Q: What is the target?

A: A dinitrogenase iron-molybdenum cofactor biosynthesis protein from the Terrabacteria group. The sequence may be just one domain of it.

Q: The binder is a nanobody, and both chains are numbered sequentially.

Target: MKIAVSAQGKSVEAAVDPRFGRCPYLVIVDTATMDAEGMDNPGALAGTGAGVAAAQIAADAGAEAVITGVVGPHAFEALSSGKIRAYGPAKGSVRDAVEQFQAGQLGELQQPNAPLHAGDRRHLT

Starting nanobody: QVQLVESGGGLVQAGGSLRLSCVVSGSVPSRYVMGWYRQAPGKQRELVAAISSLGITSYVDSVKGRFTISKDNAKKTVYLQMNSLKPEDTADYFCNLVPFSNFNNEVWGQGTQVTVSS

In silico complex, binder last:
């Protein structure tokens, strides 16, 4: 299966970026072959809709799951809308995170795990 | 190169419905995010709903369950179905498109007014 990892660089040696939507790169890994392709996440620069943009980038790459550190409420909604499962929180390298995922040691997020400012609905990131 | 034209605004009683349309013309990019924004007098423009070229959506909490963003690729049109309208939904509504090829090259329509009377 293909998975997308939020990353600080384009290789499996890059560190996981904890922020889905705002990470500079997505590393797409085919877990059957361990082939990897690093992709820019231009949605990280979007003023609005960054979670929707990042989710589309992952979906276009054929990813069925995302590995990341934190997912905010709007990004989680976007991933759910795209039928993409989220796993985390991940740390270490992209390689480390994928190995944990394959070993069943990385939990699926059932809800957002990044706080939205309580009572403030004006921020969409 | 890309142009957006909104329509469908108007005056409606509270509890009523409107459907806004945003027609995309010119060279429509294959990958994009489109959104509906609104701006009430004296307030900042805010995102209402977003949809990607693949149909991935997100909404602000104040409209969830009442508004639906959708698209028709054949008509190059994005819609905002607004149900159970409230006076606080009164605003100018704007359509926006951000292409994935250049996130700094966003395009805006001229807007359509929605007025909800009590």
């Amino acid at each position: 299966m293909k998975i997308a990892v939020s990353a600080q660089g384009k290789s499996v040696e890059a560190a996981v970026d904890p922020r889905f939507g705002r990470c500079p790169y997505l590393v797409i890994v085919d877990t059957a072959t361990m082939d990897a392709e690093g992709m820019d996440n231009p949605g990280a620069l979007a003023g609005t809709g960054a979670g929707v943009a990042a989710a589309q980038i992952a979906a276009d790459a054929g990813a069925e799951a995302v590995i990341t550190g934190v997912v905010g409420p709007h990004a989680f909604e976007a991933l759910s809308s795209g039928k993409i499962r989220a796993y985390g929180p991940a740390k270490g390298s992209v390689r480390d995170a994928v190995e944990q995922f394959q070993a069943g040691q990385l939990g699926e997020l059932q809800q957002p795990n990044a706080p939205l400012h309580a009572g403030d609905r004006r921020h969409l990131t | 190169q890309v142009q957006l034209v909104e329509s469908g605004g108007g005056l409606v009683q509270a509890g009523g419905s409107l459907r806004l349309s945003c027609v995309v013309s010119g060279s429509v990019p294959s990958r994009y995010v489109m959104g509906w924004y609104r701006q009430a007098p004296g307030k900042q423009r805010e995102l209402v709903a977003a949809i990607s070229s693949l149909g991935i959506t997100s909404y602000v909490d104040s409209v969830k369950g009442r508004f639906t963003i959708s698209k028709d690729n054949a008509k190059k049109t994005v819609y905002l179905q607004m149900n159970s309208l409230k006076p606080e939904d009164t605003a100018d509504y704007f359509c926006n498109l951000v292409p994935f090829s250049n996130f700094n090259n966003e395009v805006w329509g001229q807007g359509t007014q929605v007025t909800v009377s009590s």

Where is the site?

A: It covers the target's helical residues within P42–L45, V52–D60 and H74–G82, plus the A46–G49 loop. Every structure and outcome here comes from prediction rather than measurement.

Q: The first round makes T57L in the binder's CDR2. T57 hydrogen-bonds to target S81 through both backbone and side chain. What happens?

A: Predicted binding is stronger. L57 keeps the backbone bond and packs against S81, while binder S58 now meets target E77. Nonpolar contact seems to outweigh the lost hydroxyl bond. This becomes the template, the best design so far, on which further substitutions are made.

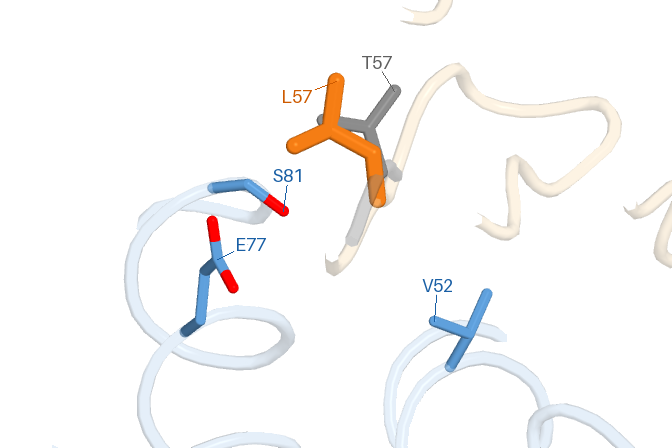
T57L near target V52, E77 and S81, with the old side chain gray, the new one orange and target residues blue. These views use one predicted model apiece and draw its polar contacts as dashes; the text goes by what most predictions agree on, which may be fewer bonds.

Q: What about R31Y in CDR1 with G55Q in CDR2? R31 forms a salt bridge with target D60, and G55 has no lasting contact.

A: The pair is predicted to bind far worse, and no reliable pose emerges. Losing the charge pair or glycine's backbone freedom could be responsible, but the two cannot be separated.

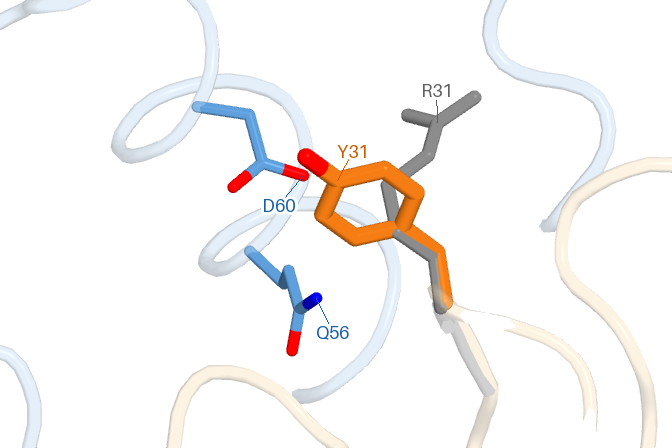
R31Y near target Q56 and D60, with the variant laid onto the earlier design's pose.

Q: In CDR3, F103 rests on target P42, G43, A46 and A53. How does F103D fare?

A: It is predicted to destabilize the complex greatly. D103 makes no consistent contact. Binder V98 and N104 pick up target A46 and L45, but binder I56 and L57 lose their packing on G82 and S81. A small charged group is probably a poor replacement for a ring on this nonpolar patch.

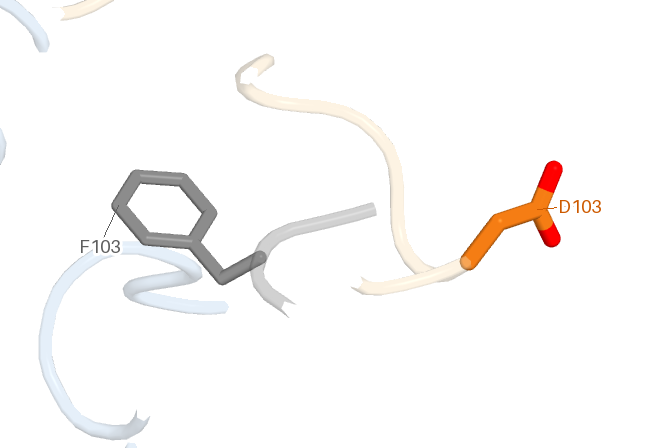
F103D, with the old binder laid onto the new pose and no target residue close enough to draw.

Q: Binder Y59, in CDR2, makes backbone hydrogen bonds to target H74 and E77. What does Y59H do?

A: It is predicted to boost binding greatly. H59 gives up the H74 bond, keeps the backbone bond to E77 and adds a side-chain bond to it. The shorter ring likely puts a donor where the carboxylate can use it. H59 joins the template.

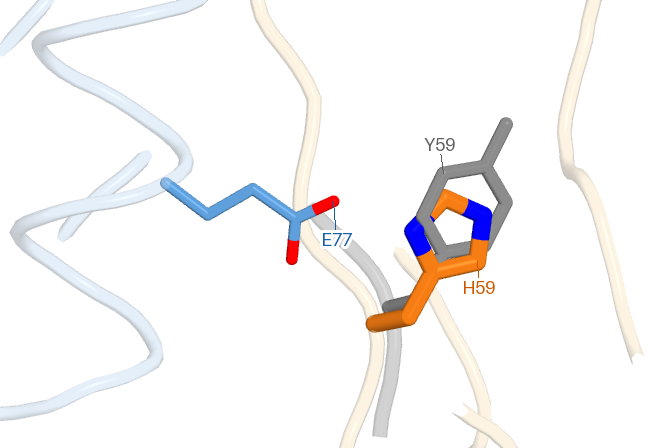
Y59H beside target E77.

Q: Next, L57F comes with V98Q in CDR3. L57 packs and backbone-bonds at target S81, while V98 has no regular partner.

A: This is expected to be a stronger binder. F57 keeps the backbone bond and spreads across both E77 and S81, and Q98 hydrogen-bonds to the backbone of target T48. Either could supply the gain, and both are carried forward.

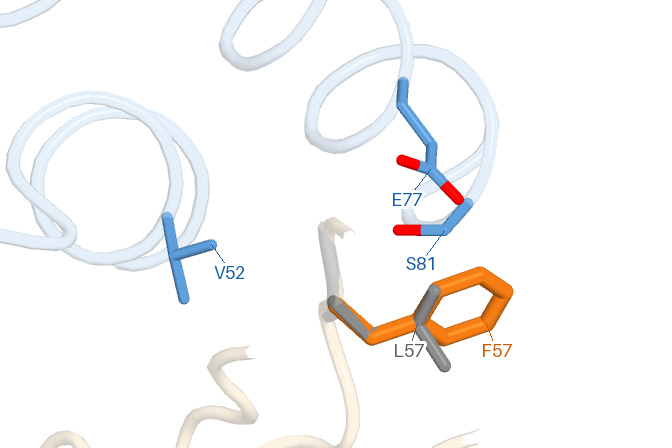
L57F near target V52, E77 and S81.

Q: What follows from S52N and F57S together in CDR2? S52 touches and hydrogen-bonds to target Q56, and F57 lies on E77 and S81.

A: Predicted binding is much weaker, with no dependable placement of the nanobody. Asparagine may crowd Q56, and serine lacks the ring's packing surface, but neither can be blamed alone.

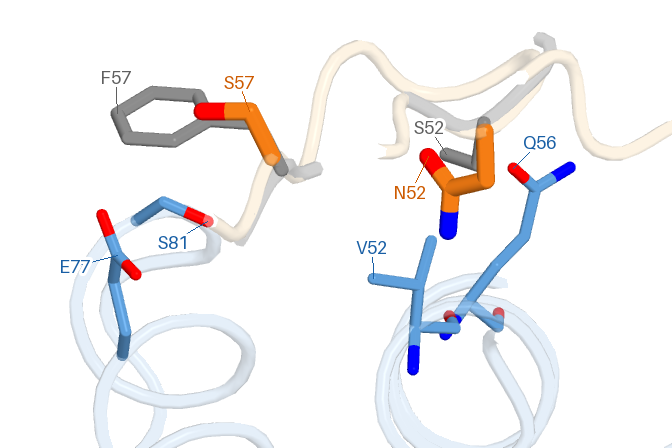
F57S and S52N near target V52, Q56, E77 and S81, with the variant laid onto the earlier design's pose.

Q: And F57D alone, replacing that ring on target E77 and S81?

A: It is predicted to diminish binding sharply. The backbone bond to S81 survives, but D57 brings a negative charge close to E77, and framework residue Y37 stops packing on target T48. Repulsion and lost packing are the likely causes.

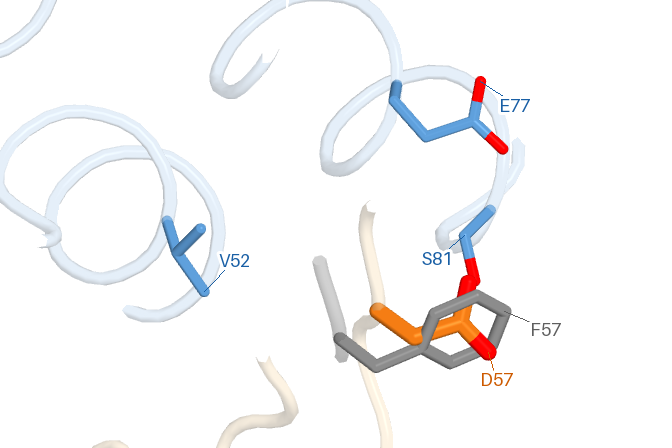
F57D near target V52, E77 and S81.

Q: Another round pairs F57T with F103P. The rings cover target E77 and S81, and the patch around P42, respectively.

A: The design is predicted to bind worse. T57 regains its side-chain bond to S81, while P103 only grazes P42, L45 and A46. Binder F100 reaches P42, but Q98 loses its T48 bond. Reduced packing at either substituted position could explain the decline.

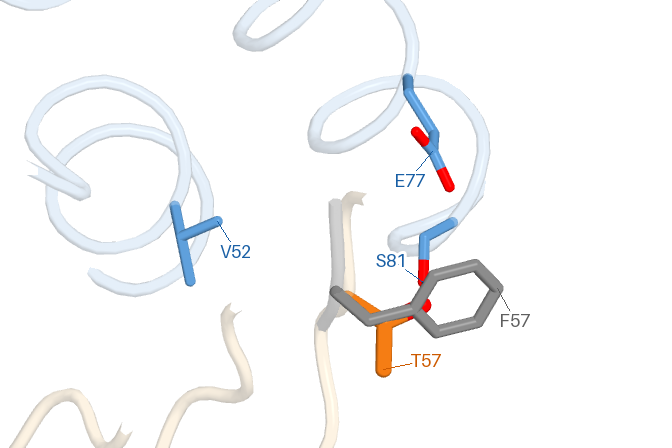
F57T near target V52, E77 and S81.

Q: CDR2 residue S58 sits against target H74 and E77. How about S58T?

A: Predicted binding is about the same. T58 adds packing on V52 and hydrogen bonds to E77 and the H74 backbone. These extra contacts bring no clear benefit, so the template keeps serine.

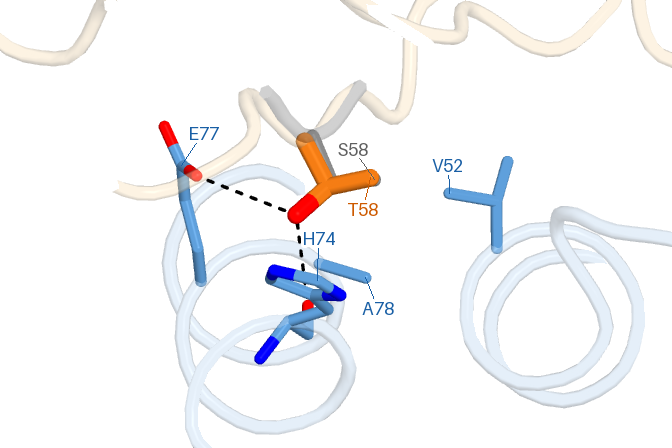
S58T among target V52, H74, E77 and A78.

Q: Binder S53, also in CDR2, hydrogen-bonds to target Q56 through backbone and side chain. What comes of S53L?

A: A much weaker binder is expected. L53 hardly reaches Q56 and both bonds disappear, although F103 gains contact with target L45. Leucine has no hydroxyl, and its bulk may also push the backbone out of bonding position.

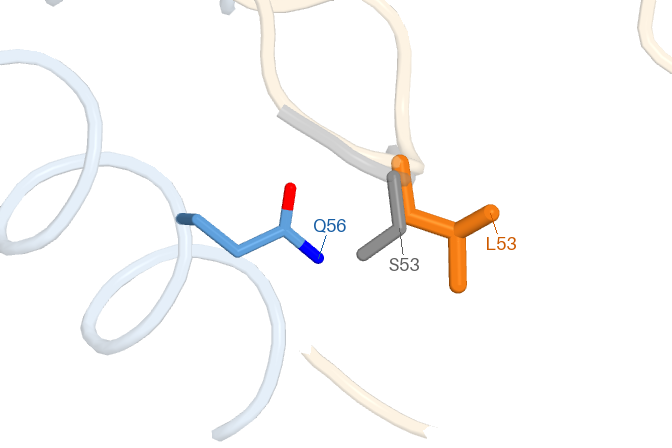
S53L beside target Q56.

Q: Y32 in CDR1 only brushes target Q56. What is the effect of Y32G?

A: It is predicted to destabilize the complex severely. G32 has no stable contact, and both Y37's packing and Q98's bond at target T48 vanish. The tyrosine's own contact does not explain so large a drop. It may support the binder's loops, which glycine would loosen.

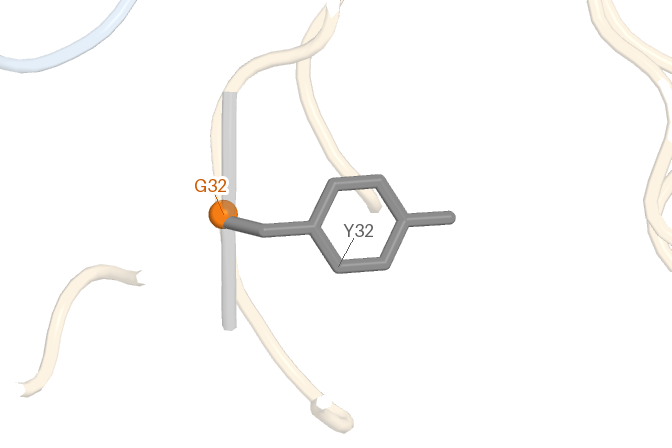
Y32G, with no target residue close enough to draw.

Q: Back at F57, which packs on target E77 and S81, what does F57E give?

A: Predicted binding is weaker. E57 retains the S81 backbone bond but puts like charge near E77. The penalty is smaller than with aspartate, perhaps because the longer chain can angle its charge away.

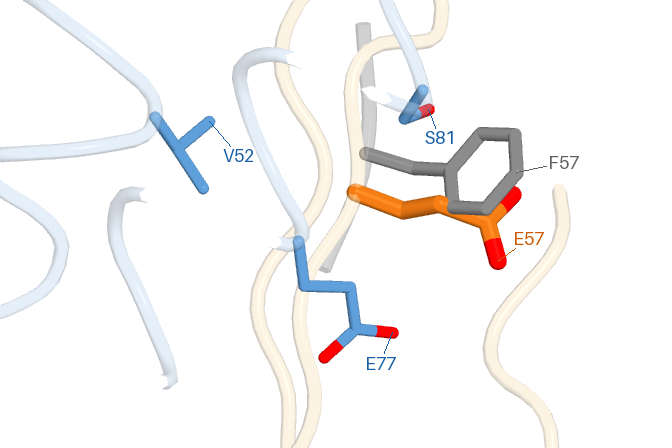
F57E near target V52, E77 and S81.

Q: Now take Y32N with L54R in CDR2. Y32 skims target Q56, while L54 packs on it and bonds to it through the backbone.

A: The pair is predicted to bind about as well as the template, which stays unchanged. R54 keeps the Q56 contacts, packs on A59 and forms a salt bridge with D60. N32 still skims Q56, but Y37's packing and Q98's bond at T48 are lost. A gain at 54 may offset a loss at 32, though neither substitution is tested alone.

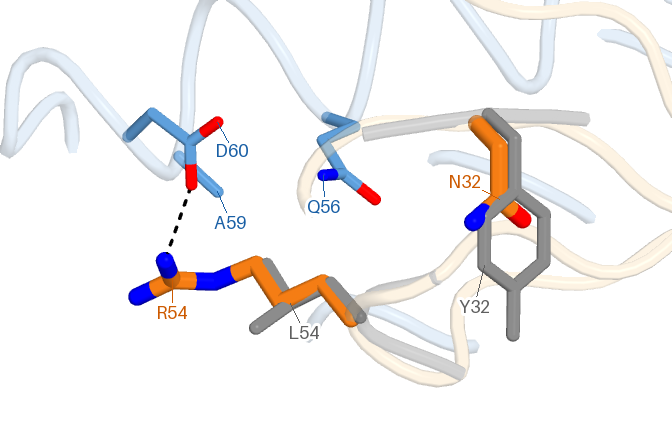
L54R and Y32N near target Q56, A59 and D60.

Q: What if L54, with its packing and backbone bond at target Q56, undergoes L54F instead?

A: That is predicted to diminish binding. F54 still touches Q56, and binder R31 gains packing on D60, but the backbone bond is gone. The rigid ring may shift the loop in a way that leucine and arginine do not.

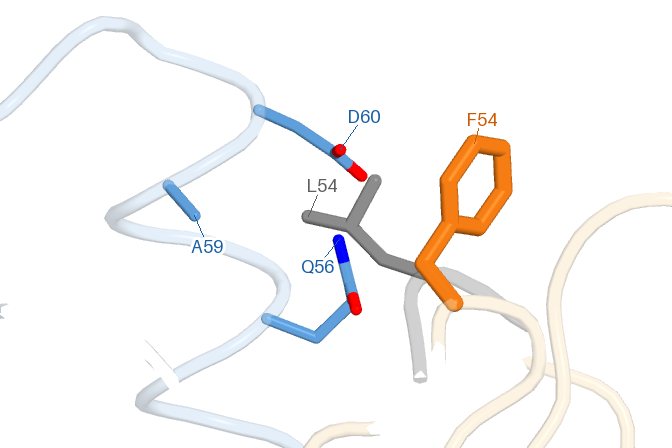
L54F near target Q56, A59 and D60.

Q: How do H59Y and F100L fare together? H59 bonds to target E77, and F100 in CDR3 covers target A53, Q56 and I57.

A: The result is expected to be a weaker binder. Y59 recovers the H74 backbone bond but lacks a side-chain bond to E77, and L100 no longer reaches I57. R31 gains packing on D60, while S53's backbone bond to Q56, S58's contact with H74 and Q98's bond to T48 disappear. The earlier round at 59 suggests the reversal costs something, leaving the share of F100L unclear.

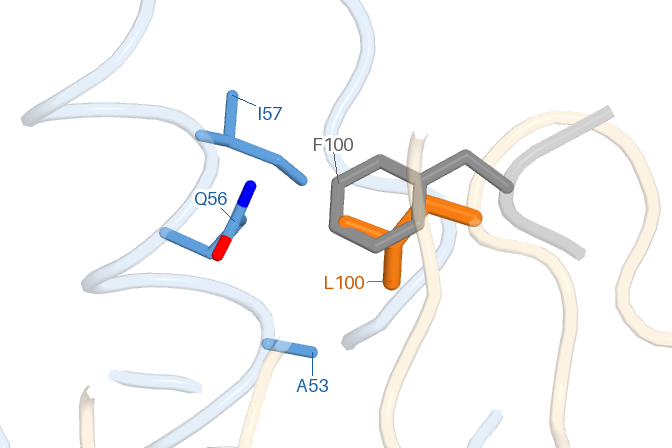
F100L near target A53, Q56 and I57.

Q: And Y32S with F103V? Y32 lightly touches target Q56, and F103 covers P42, G43, A46 and A53.

A: This variant is predicted to bind far worse. Neither new residue holds a contact, and Q98 loses its T48 bond, though binder S30 gains a backbone bond to Q56. Valine is probably too short for the patch, and serine may leave CDR1 less supported. Their effects cannot be told apart.

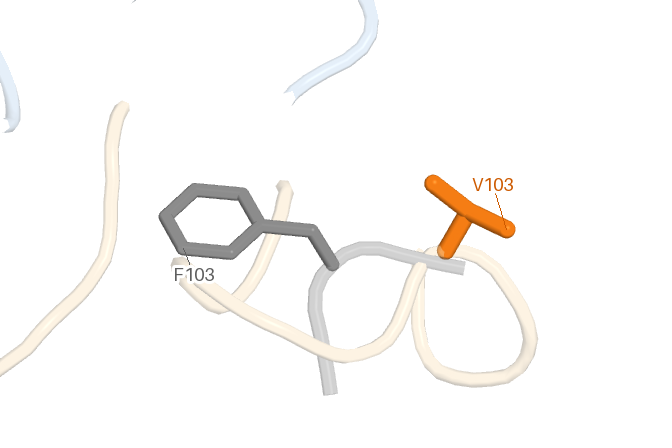
F103V, with the old binder laid onto the new pose and no target residue close enough to draw.

Q: Which design comes out best overall?

A: The one carrying T57F, Y59H and V98Q. Its predicted binding is much stronger than the starting nanobody's, and its interface is modelled with confidence.

Final nanobody: QVQLVESGGGLVQAGGSLRLSCVVSGSVPSRYVMGWYRQAPGKQRELVAAISSLGIFSHVDSVKGRFTISKDNAKKTVYLQMNSLKPEDTADYFCNLQPFSNFNNEVWGQGTQVTVSS

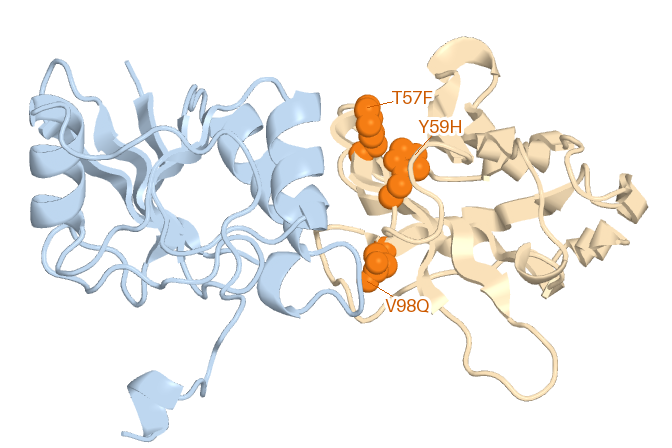
The whole final complex, with the target pale blue, the binder pale orange and side chains that differ from the start as orange spheres.

Q: So what does this target want from a binder?

A: The predictions favor a CDR2 that holds target Q56 through small polar residues at binder 52 and 53 and a backbone bond from 54. Beside them, binder I56 fills the nonpolar surface between target V52 and A78. Near target E77 and S81, they favor a large hydrophobic residue at 57 and histidine at 59, with serine or threonine equally suitable at 58.

In CDR3, the favored design has aromatic rings at 100 and 103 over the target's A53 and P42 region. Binder Y37, L47 and Q98 meet target T48, while R31 and K64 pair with target D60 and E77, though none of these is tested alone.

The predictions argue against acidic residues at 57 or 103, leucine at 53, phenylalanine at 54 and glycine at 32. Every variant that gives up F103 also fares worse, so they favor keeping that ring.